# Shaping a minibinder against a Corynebacterium histidine kinase

The target is a histidine kinase from Corynebacterium, and the sequence used here may be just one domain of it. The site spans a helix, a strand and neighboring loops, where hydrophobic side chains lie among charged ones. The binder is a helical miniprotein of 93 residues. Every structure and outcome here is computed, judged from a predicted interface and never measured.

Target sequence: MQVPEESDTPPLSVQRVRRVLSARQIEYLTAESGDTGVEFDEVTCWISVGADVLTIRADWPGTLPIERLEDVRTLLRRWHAEHYWPTASFGVRDDGSVTVSAQCAYDFESGAADRQIDSAAAMSCAKINELFREVSGL

Starting binder: GESLEDYSEDLEEIAEDIIERYKDAGISPISLGYYIAFRYLKKKYPKITQDVLKELSNKRSEIAKNAGNKSPKELAKEFLEAVMNSEAFLAFQ

Predicted structure:
């Protein structure tokens, strides 16, 4: 039960995340896990809440052949040297396909205002999209 | 084809570098072996053709079936032997 009049930064919750999105007229998806998904381009950013942490994560929708492995590694190392969020990682499937994923995390132990939730989600999706455009350019 | 003993120094350097660079990435031995072989071929033969590189890719399934507990370096040697004895590689020479 969250009431803005009781606190300037009420506790983070899934319901508050969804209300912030709805106030922006953003349609969202719900996963079986309870996570909330927001689509942009070909990417779904999945938003989760746990232990007062807001987490936004996405998987790059493409793959690259293993021959490009060093190119991916070099890109992600440069990205981390220049940007705080998202944190990105690569994986290699059994068939040798290279994958990329990205994540942002915000600790709201002292709660969050609606504008902080909105800003974290919007900025995270924008930065993830920026990273994935660079990955797609390889 | 050429003897793998002739490639020993360059292959060892490439294998050590790749294994160390990706040791925590969860990459299977067959994929690392493939990649080591790929990097070796590109370094040794800068003008290597796509036909030869396709042979490398075509050998993956067979070598994977017989991989057992072989190391990435051992698998890389198998990839190189198979490719360097192929018609595509002999024609490339």
């Amino acid at each position: 039960m969250q009431v803005p009049e009781e606190s300037d930064t009420p506790p983070l919750s899934v319901q508050r995340v969804r209300r912030v999105l709805s106030a922006r007229q953003i349609e969202y998806l719900t996963a079986e896990s309870g996570d909330t998904g927001v689509e942009f381009d070909e990417v779904t950013c999945w938003i989760s809440v746990g232990a007062d942490v807001l987490t936004i994560r996405a998987d790059w929708p493409g793959t690259l052949p293993i021959e490009r492995l060093e190119d991916v590694r070099t890109l992600l190392r440069r990205w981390h040297a220049e940007h705080y969020w998202p944190t990105a990682s690569f994986g290699v499937r059994d068939d040798g396909s290279v994958t990329v994923s990205a994540q942002c995390a915000y600790d709201f132990e002292s709660g969050a205002a609606d504008r902080q939730i909105d800003s974290a989600a919007a900025m995270s999706c924008a930065k993830i999209n920026e990273l994935f455009r660079e990955v797609s350019g390889l | 084809g050429e003897s793998l003993e002739d490639y020993s120094e360059d292959l060892e350097e490439i294998a050590e570098d790749i294994i160390e660079r990706y040791k925590d990435a969860g990459i299977s031995p067959i994929s690392l072996g493939y990649y080591i072989a790929f990097r070796y071929l590109k370094k040794k033969y800068p003008k290597i053709t796509q036909d030869v590189l396709k042979e490398l890719s075509n050998k993956r399934s067979e070598i994977a079936k017989n991989a057992g507990n072989k190391s990435p370096k051992e698998l890389a040697k198998e990839f190189l032997e198979a490719v360097m004895n192929s018609e595509a590689f002999l024609a490339f020479q």

On the target, the helix contributes Leu69, Glu70 and Arg73, and the strand contributes Phe90, Val92 and Arg93. Ile66 and Glu67 lie in one loop, Asp94 and Asp95 in another, followed by Gly96. Each candidate carries one or two swaps in the binder and is compared with the template, the best design so far.

## Glu67, Glu70 and the Asp94 loop

What happens when F38Y and R60Q are made together? The candidate is predicted to bind far more weakly. In the template, Phe38 on the binder's helix 2 rests against the target's Glu67, and Arg60 on helix 3 hydrogen-bonds to the backbone of the target's Asp94. Tyrosine adds a hydroxyl, while glutamine gives up reach and positive charge. The model cannot place this binder reliably, so neither swap can be singled out.

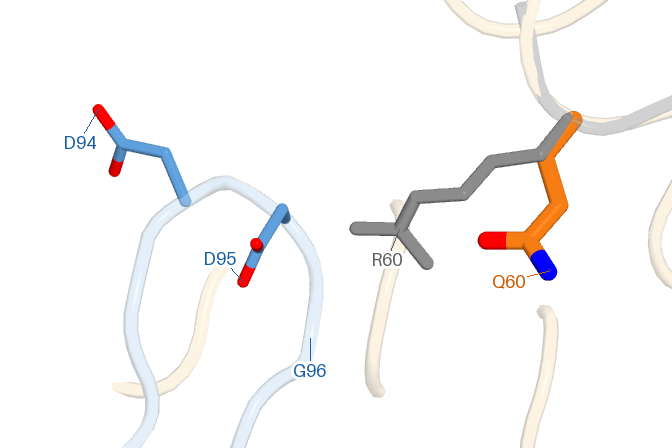
R60Q near the target's Asp94, Asp95 and Gly96, with the candidate overlaid on the template's pose, the old side chain gray, the new one orange and target residues blue. Only one of the repeated predictions is pictured each time, with dashes for its possible hydrogen bonds; the description keeps to bonds found in a majority of the models.

How does the binder fare with R21Q and F38N? This pair is computed to be strongly unfavorable. Arg21, on the binder's helix 1, forms a salt bridge with the target's Glu70 and lies against its Arg73 despite their like charges. Gln21 still touches Arg73, but has a neutral hydrogen bond to Glu70 in place of the salt bridge. Meanwhile the small Asn38 only grazes Glu67.

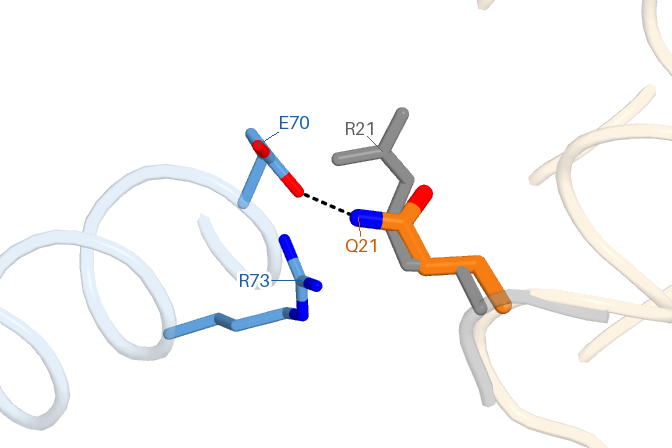
R21Q beside the target's Glu70 and Arg73.

What does Y34D do alone? It is predicted to diminish binding sharply. Tyr34, on helix 2, lies against the target's Ile66 and Glu67 and hydrogen-bonds to the latter. With aspartate, no trustworthy docking emerges. The likely trouble is that the swap removes the ring and brings a negative charge toward a glutamate.

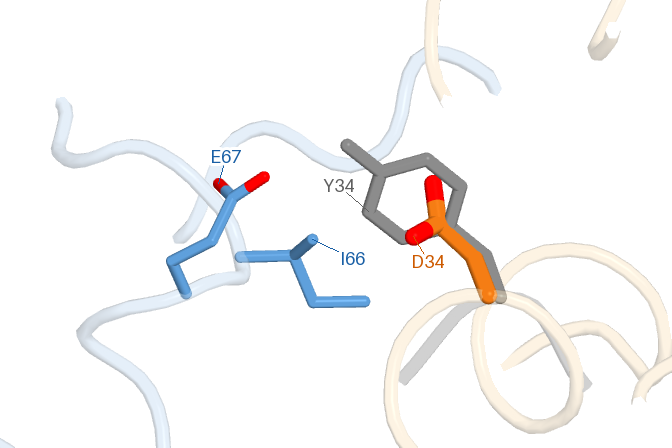
Y34D overlaid on the template's pose, near the target's Ile66 and Glu67.

And R21E with Y22R, side by side on helix 1? Binding is predicted to be much weaker. The binder's Tyr22 normally covers the target's Leu69, Arg73 and Phe90 and hydrogen-bonds to Glu70. The new contacts are uncertain, but the charges suggest a problem: Glu21 would face the target's Glu70, and Arg22 would approach its Arg73.

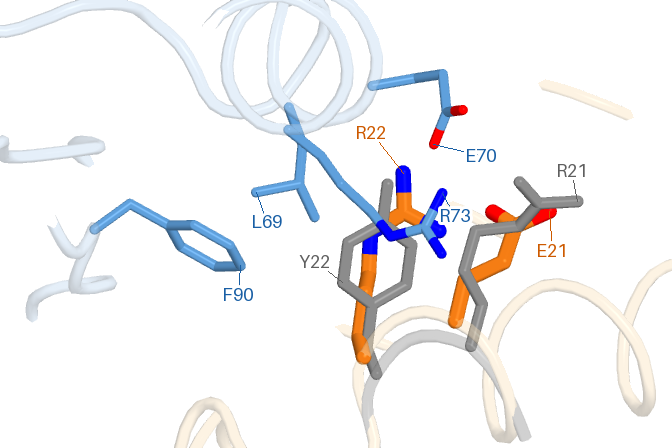
Y22R and R21E overlaid on the template's pose, with the target's Leu69, Glu70, Arg73 and Phe90.

What follows from A25G and R60L? Together they are computed to be highly unfavorable. Ala25, in the loop after the binder's first helix, touches the target's Phe90 with a methyl group that glycine lacks. Leucine at 60 has no side-chain donor for the Asp94 backbone. Either loss could matter, and the binding position is too uncertain to say which.

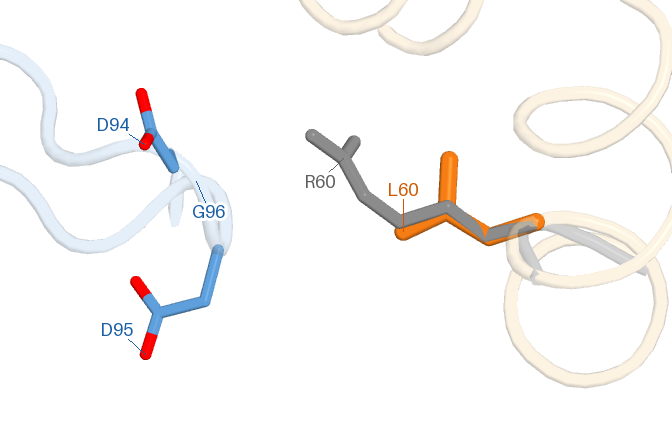
R60L overlaid on the template's pose, near the target's Asp94, Asp95 and Gly96.

## Tyr22 and the rings of helix 2

What comes of combining Y22E and Y34H? The candidate is predicted to bind more weakly. Glu22 gains a salt bridge with the target's Arg73 but gives up the tyrosine's broad packing and its hydrogen bond to Glu70. His34 keeps the contact with Ile66 and the hydrogen bond to Glu67, though it no longer packs against that glutamate. The binder's Arg21 also slips off Arg73. The new ion pair apparently cannot repay these losses.

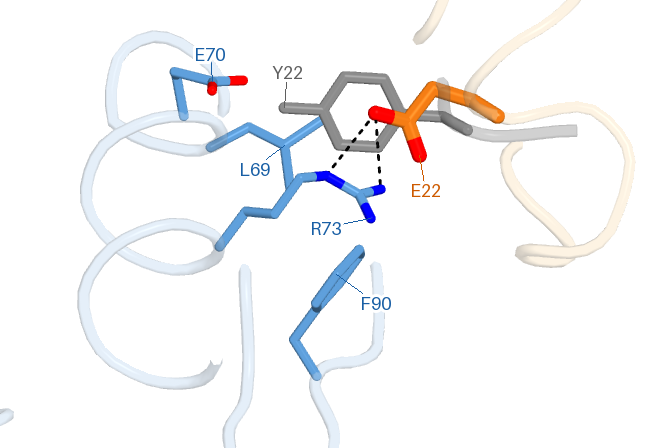
Y22E among the target's Leu69, Glu70, Arg73 and Phe90.

How about Y22F together with F38S? These swaps are predicted to diminish binding greatly, and the docking becomes unreliable. Phenylalanine keeps the ring at 22 but lacks the hydroxyl for bonding to the target's Glu70. Serine removes the ring that lay against Glu67. Because both change at once, the hydroxyl's own worth stays unknown.

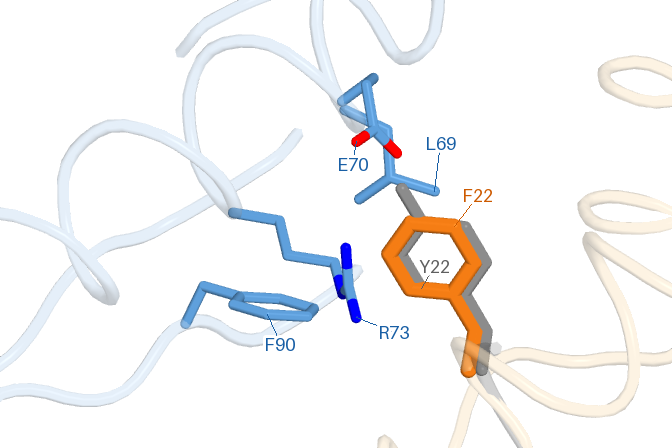
Y22F with the target's Leu69, Glu70, Arg73 and Phe90.

What does F38N do by itself? It is computed to be unfavorable. Asparagine hardly reaches the target's Glu67, where phenylalanine made steady contact, so side-chain size probably matters here. The drop is smaller than when R21Q accompanied it, which suggests that losing Arg21 carries its own cost.

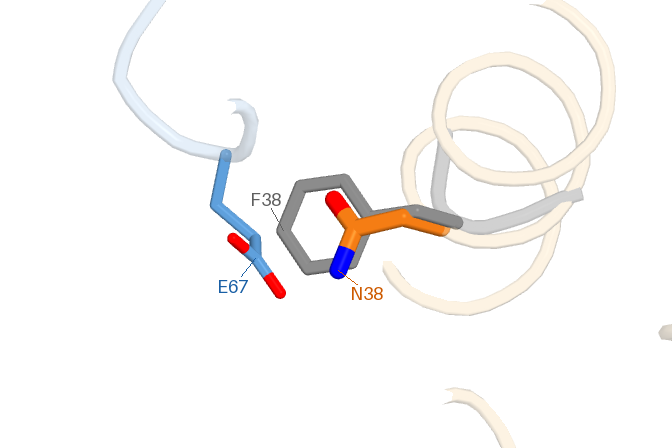
F38N next to the target's Glu67.

Where does Y22L leave the binder? It is predicted to bind far more weakly, with no dependable placement on the target. Leucine is hydrophobic, but it has neither a flat ring to spread over Leu69, Arg73 and Phe90 nor a polar tip for Glu70. The candidate with Glu22 suffered less, so a polar interaction may be part of what this position needs.

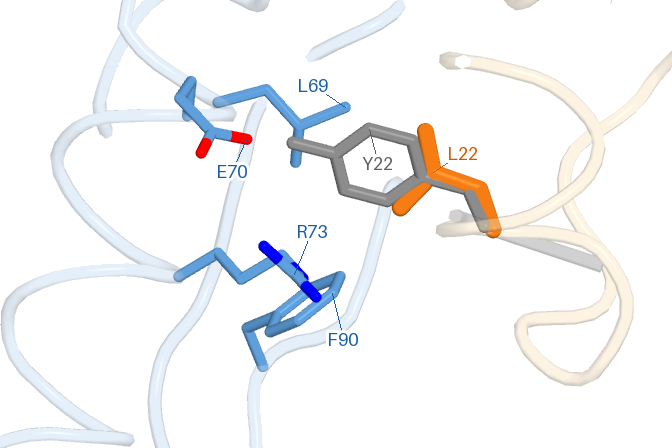
Y22L overlaid on the template's pose, amid the target's Leu69, Glu70, Arg73 and Phe90.

## Helices 2 and 3 against the target's loops

What is the effect of Y34M and R60K? The pair is computed to be very unfavorable, and the modelled arrangement is doubtful. Methionine could offer hydrophobic contact to the target's Ile66, but cannot replace the tyrosine's hydrogen bond to Glu67. Lysine preserves the charge near Asp94 without arginine's broad set of donors. Their separate effects cannot be read from this candidate.

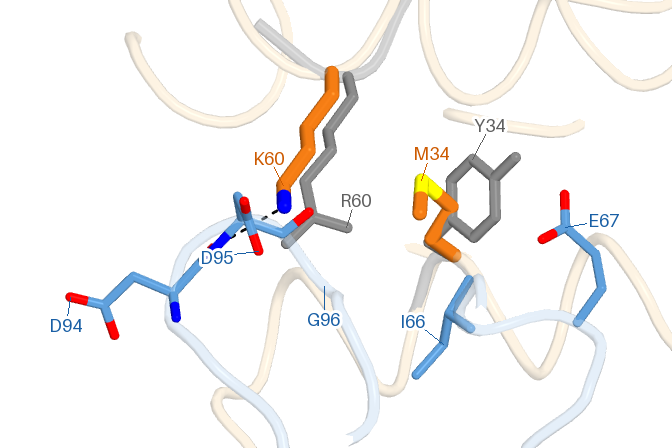
R60K and Y34M with the target's Ile66, Glu67, Asp94, Asp95 and Gly96.

What if the only swap is R60F? Predicted binding is much weaker. The model finds no convincing placement, and this time position 60 alone is responsible. A nonpolar ring can neither donate a hydrogen bond to the target's Asp94 backbone nor complement that acidic loop, which plausibly explains the result.

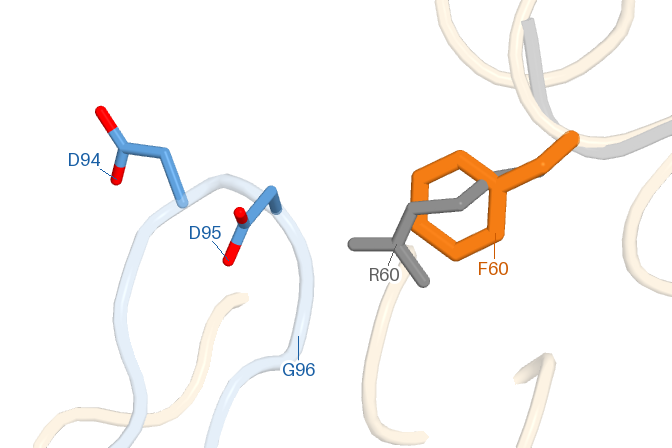
R60F overlaid on the template's pose, by the target's Asp94, Asp95 and Gly96.

How does F38W turn out? The candidate is predicted to bind more tightly, and it becomes the template. Tryptophan lies against the target's Glu67 just as phenylalanine did, with no new partner. Its larger ring system probably covers more of the glutamate's side chain, a reading that fits the poorer result with the small asparagine.

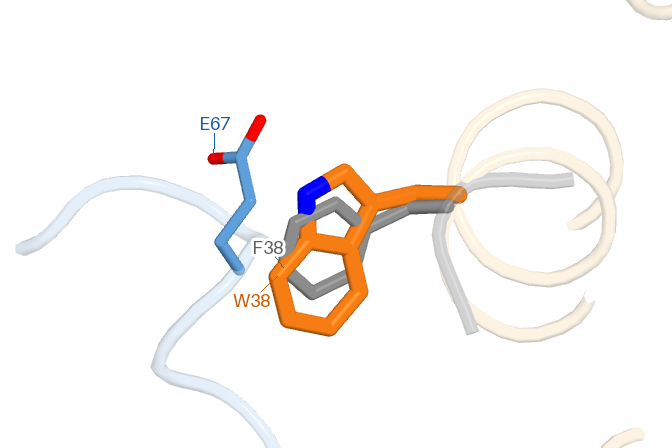
F38W next to the target's Glu67.

What do S31N and D51K bring? They are predicted to boost binding, and both pass into the template. Ser31, on helix 2, only brushed the target around Ile66 and the stretch from Val92 to Gly96. Asn31 settles against Ile66 and Val92 and hydrogen-bonds to the backbone of Arg93 and Asp94, so its longer amide seems well matched to the space. Position 51, on helix 3, has no lasting target contact before or after. Asn31 is the likelier contributor, though the charge reversal at 51 could also help near an acidic surface.

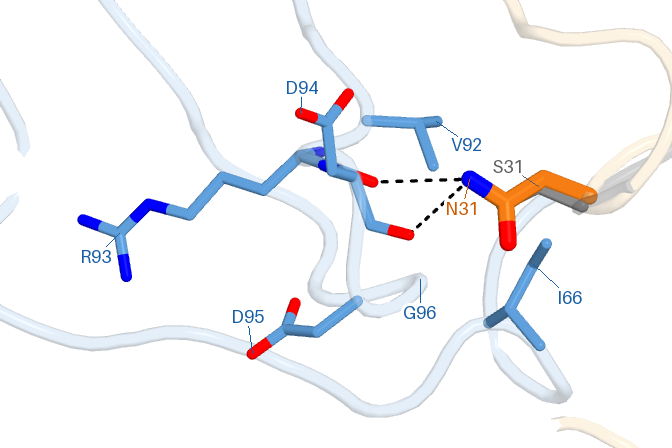
S31N with the target's Ile66, Val92, Arg93, Asp94, Asp95 and Gly96.

What about R39V with S57R? This combination is computed to be favorable, and both swaps are kept. Neither arginine nor valine at 39, on helix 2, makes steady contact with the target. On helix 3, Ser57 also made none, and Arg57 just skims the target's Glu67. Charge attraction may contribute, but such light contact does not really explain the gain.

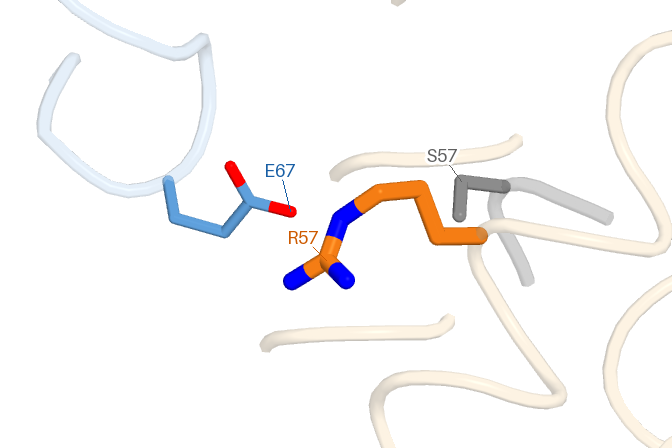
S57R near the target's Glu67.

## Helix 1, helix 2 and the loop between them

How does this template respond to R21H and W38N? Predicted binding falls steeply. His21 stays against the target's Arg73 but loses Glu70, salt bridge included, and Asn38 scarcely meets Glu67. The binder's Arg60 also loses a contact with Asp95 that it has in the current template. The pattern echoes R21Q with F38N, where the same salt bridge and the ring at 38 vanished together.

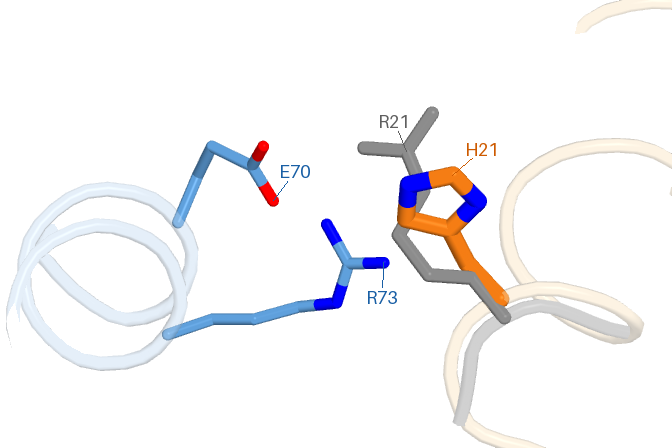
R21H beside the target's Glu70 and Arg73.

What results from N31M and W38L? The candidate is predicted to bind more weakly. Met31 touches the target's Ile66 and Gly96, but gives up Val92 and the backbone hydrogen bonds. Leu38 still meets Glu67, with a smaller surface than tryptophan offers. Elsewhere, the binder's Tyr35 loses Glu67, and its Arg60 loses both the Asp94 hydrogen bond and the Asp95 contact. The changes thus reach beyond the swapped positions.

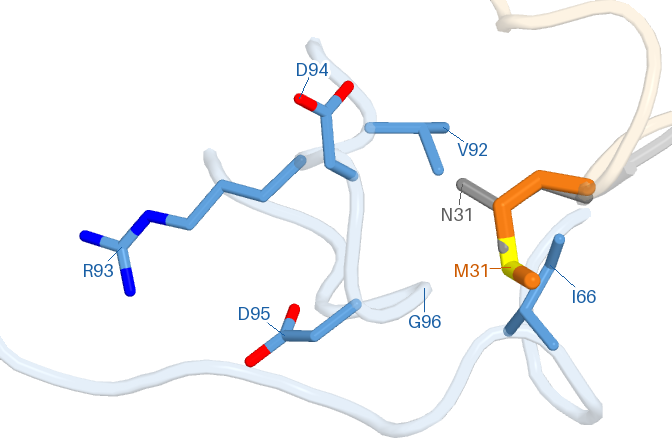
N31M with the target's Ile66, Val92, Arg93, Asp94, Asp95 and Gly96.

And if N31G is paired with Y35H? The result is computed to be strongly unfavorable, leaving the binder's position in doubt. Glycine removes the amide that bonded to the target's backbone and may loosen helix 2. The binder's Tyr35 lies across the target's Ile66, Glu67 and Leu69, which the smaller, more polar histidine would probably cover less well.

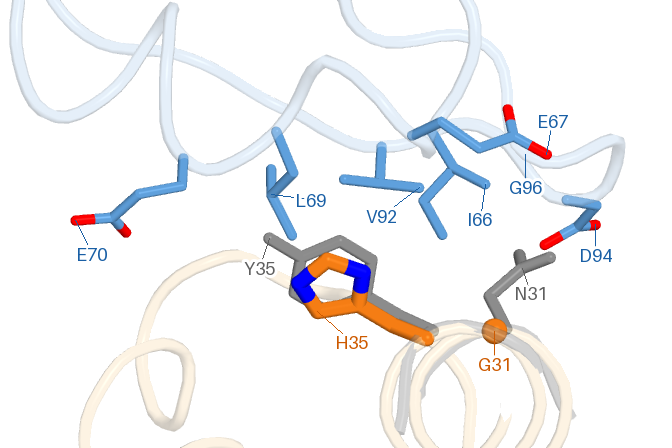
Y35H and N31G overlaid on the template's pose, with the target's Ile66, Glu67, Leu69, Glu70, Val92, Asp94 and Gly96.

What happens with I27R and Y35D? They are predicted to diminish binding severely, and no credible docking is found. Ile27, in the binder's loop, makes a hydrophobic contact with the target's Val92. Both swaps put charges against nonpolar surface, and Asp35 would also sit near the target's Glu67. Either could be disruptive.

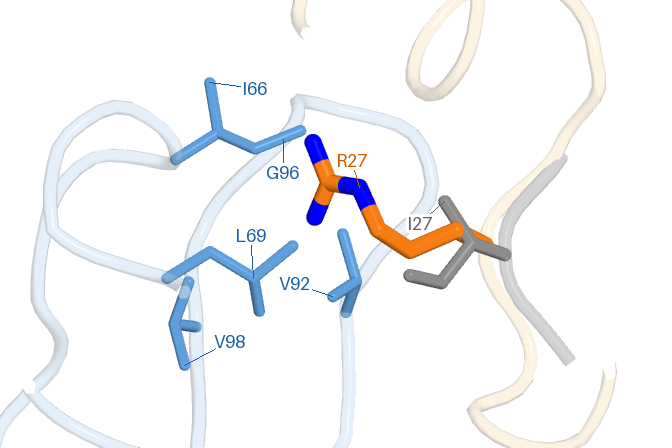
I27R overlaid on the template's pose, near the target's Ile66, Leu69, Val92, Gly96 and Val98.

## The whole interface

The best design carries F38W, S31N, D51K, R39V and S57R. It is predicted to bind far more tightly than the starting binder, and its interface is modelled with confidence.

Final binder: GESLEDYSEDLEEIAEDIIERYKDAGISPINLGYYIAWVYLKKKYPKITQKVLKELRNKRSEIAKNAGNKSPKELAKEFLEAVMNSEAFLAFQ

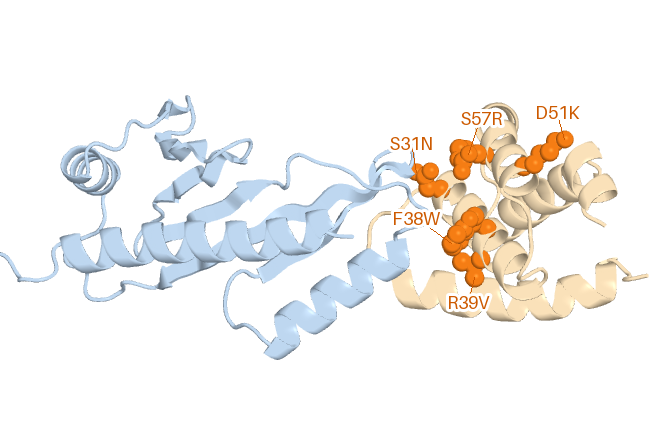
The final complex, with the target pale blue, the binder pale orange and the side chains that differ from the start shown as orange spheres.

What, then, does this target want? The predictions favor broad aromatic side chains on the binder, several with polar tips. Tyr22 covers the target's Leu69, Arg73 and Phe90 while bonding to Glu70. Tyr34 spans Ile66 and bonds to Glu67, Tyr35 extends the cover to Leu69, and a large ring at 38, best tryptophan among those tried, lies against Glu67.

Around these rings, the predictions favor arginine at 21 for the target's Glu70, arginine at 60 for its Asp94 loop, and asparagine at 31 to reach the backbone of Arg93 and Asp94. Ala25 and Ile27 supply nonpolar contacts to Phe90 and Val92. The evidence is firmest at binder positions 22, 34, 38 and 60, where swaps were tried alone.

The modelled results argue against shrinking the rings, placing an acid at 34 beside the target's Glu67, or replacing Arg60 with a hydrophobic residue. More tentatively, they discourage giving up the Arg21 salt bridge or putting charges against the target's Ile66, Leu69 and Val92.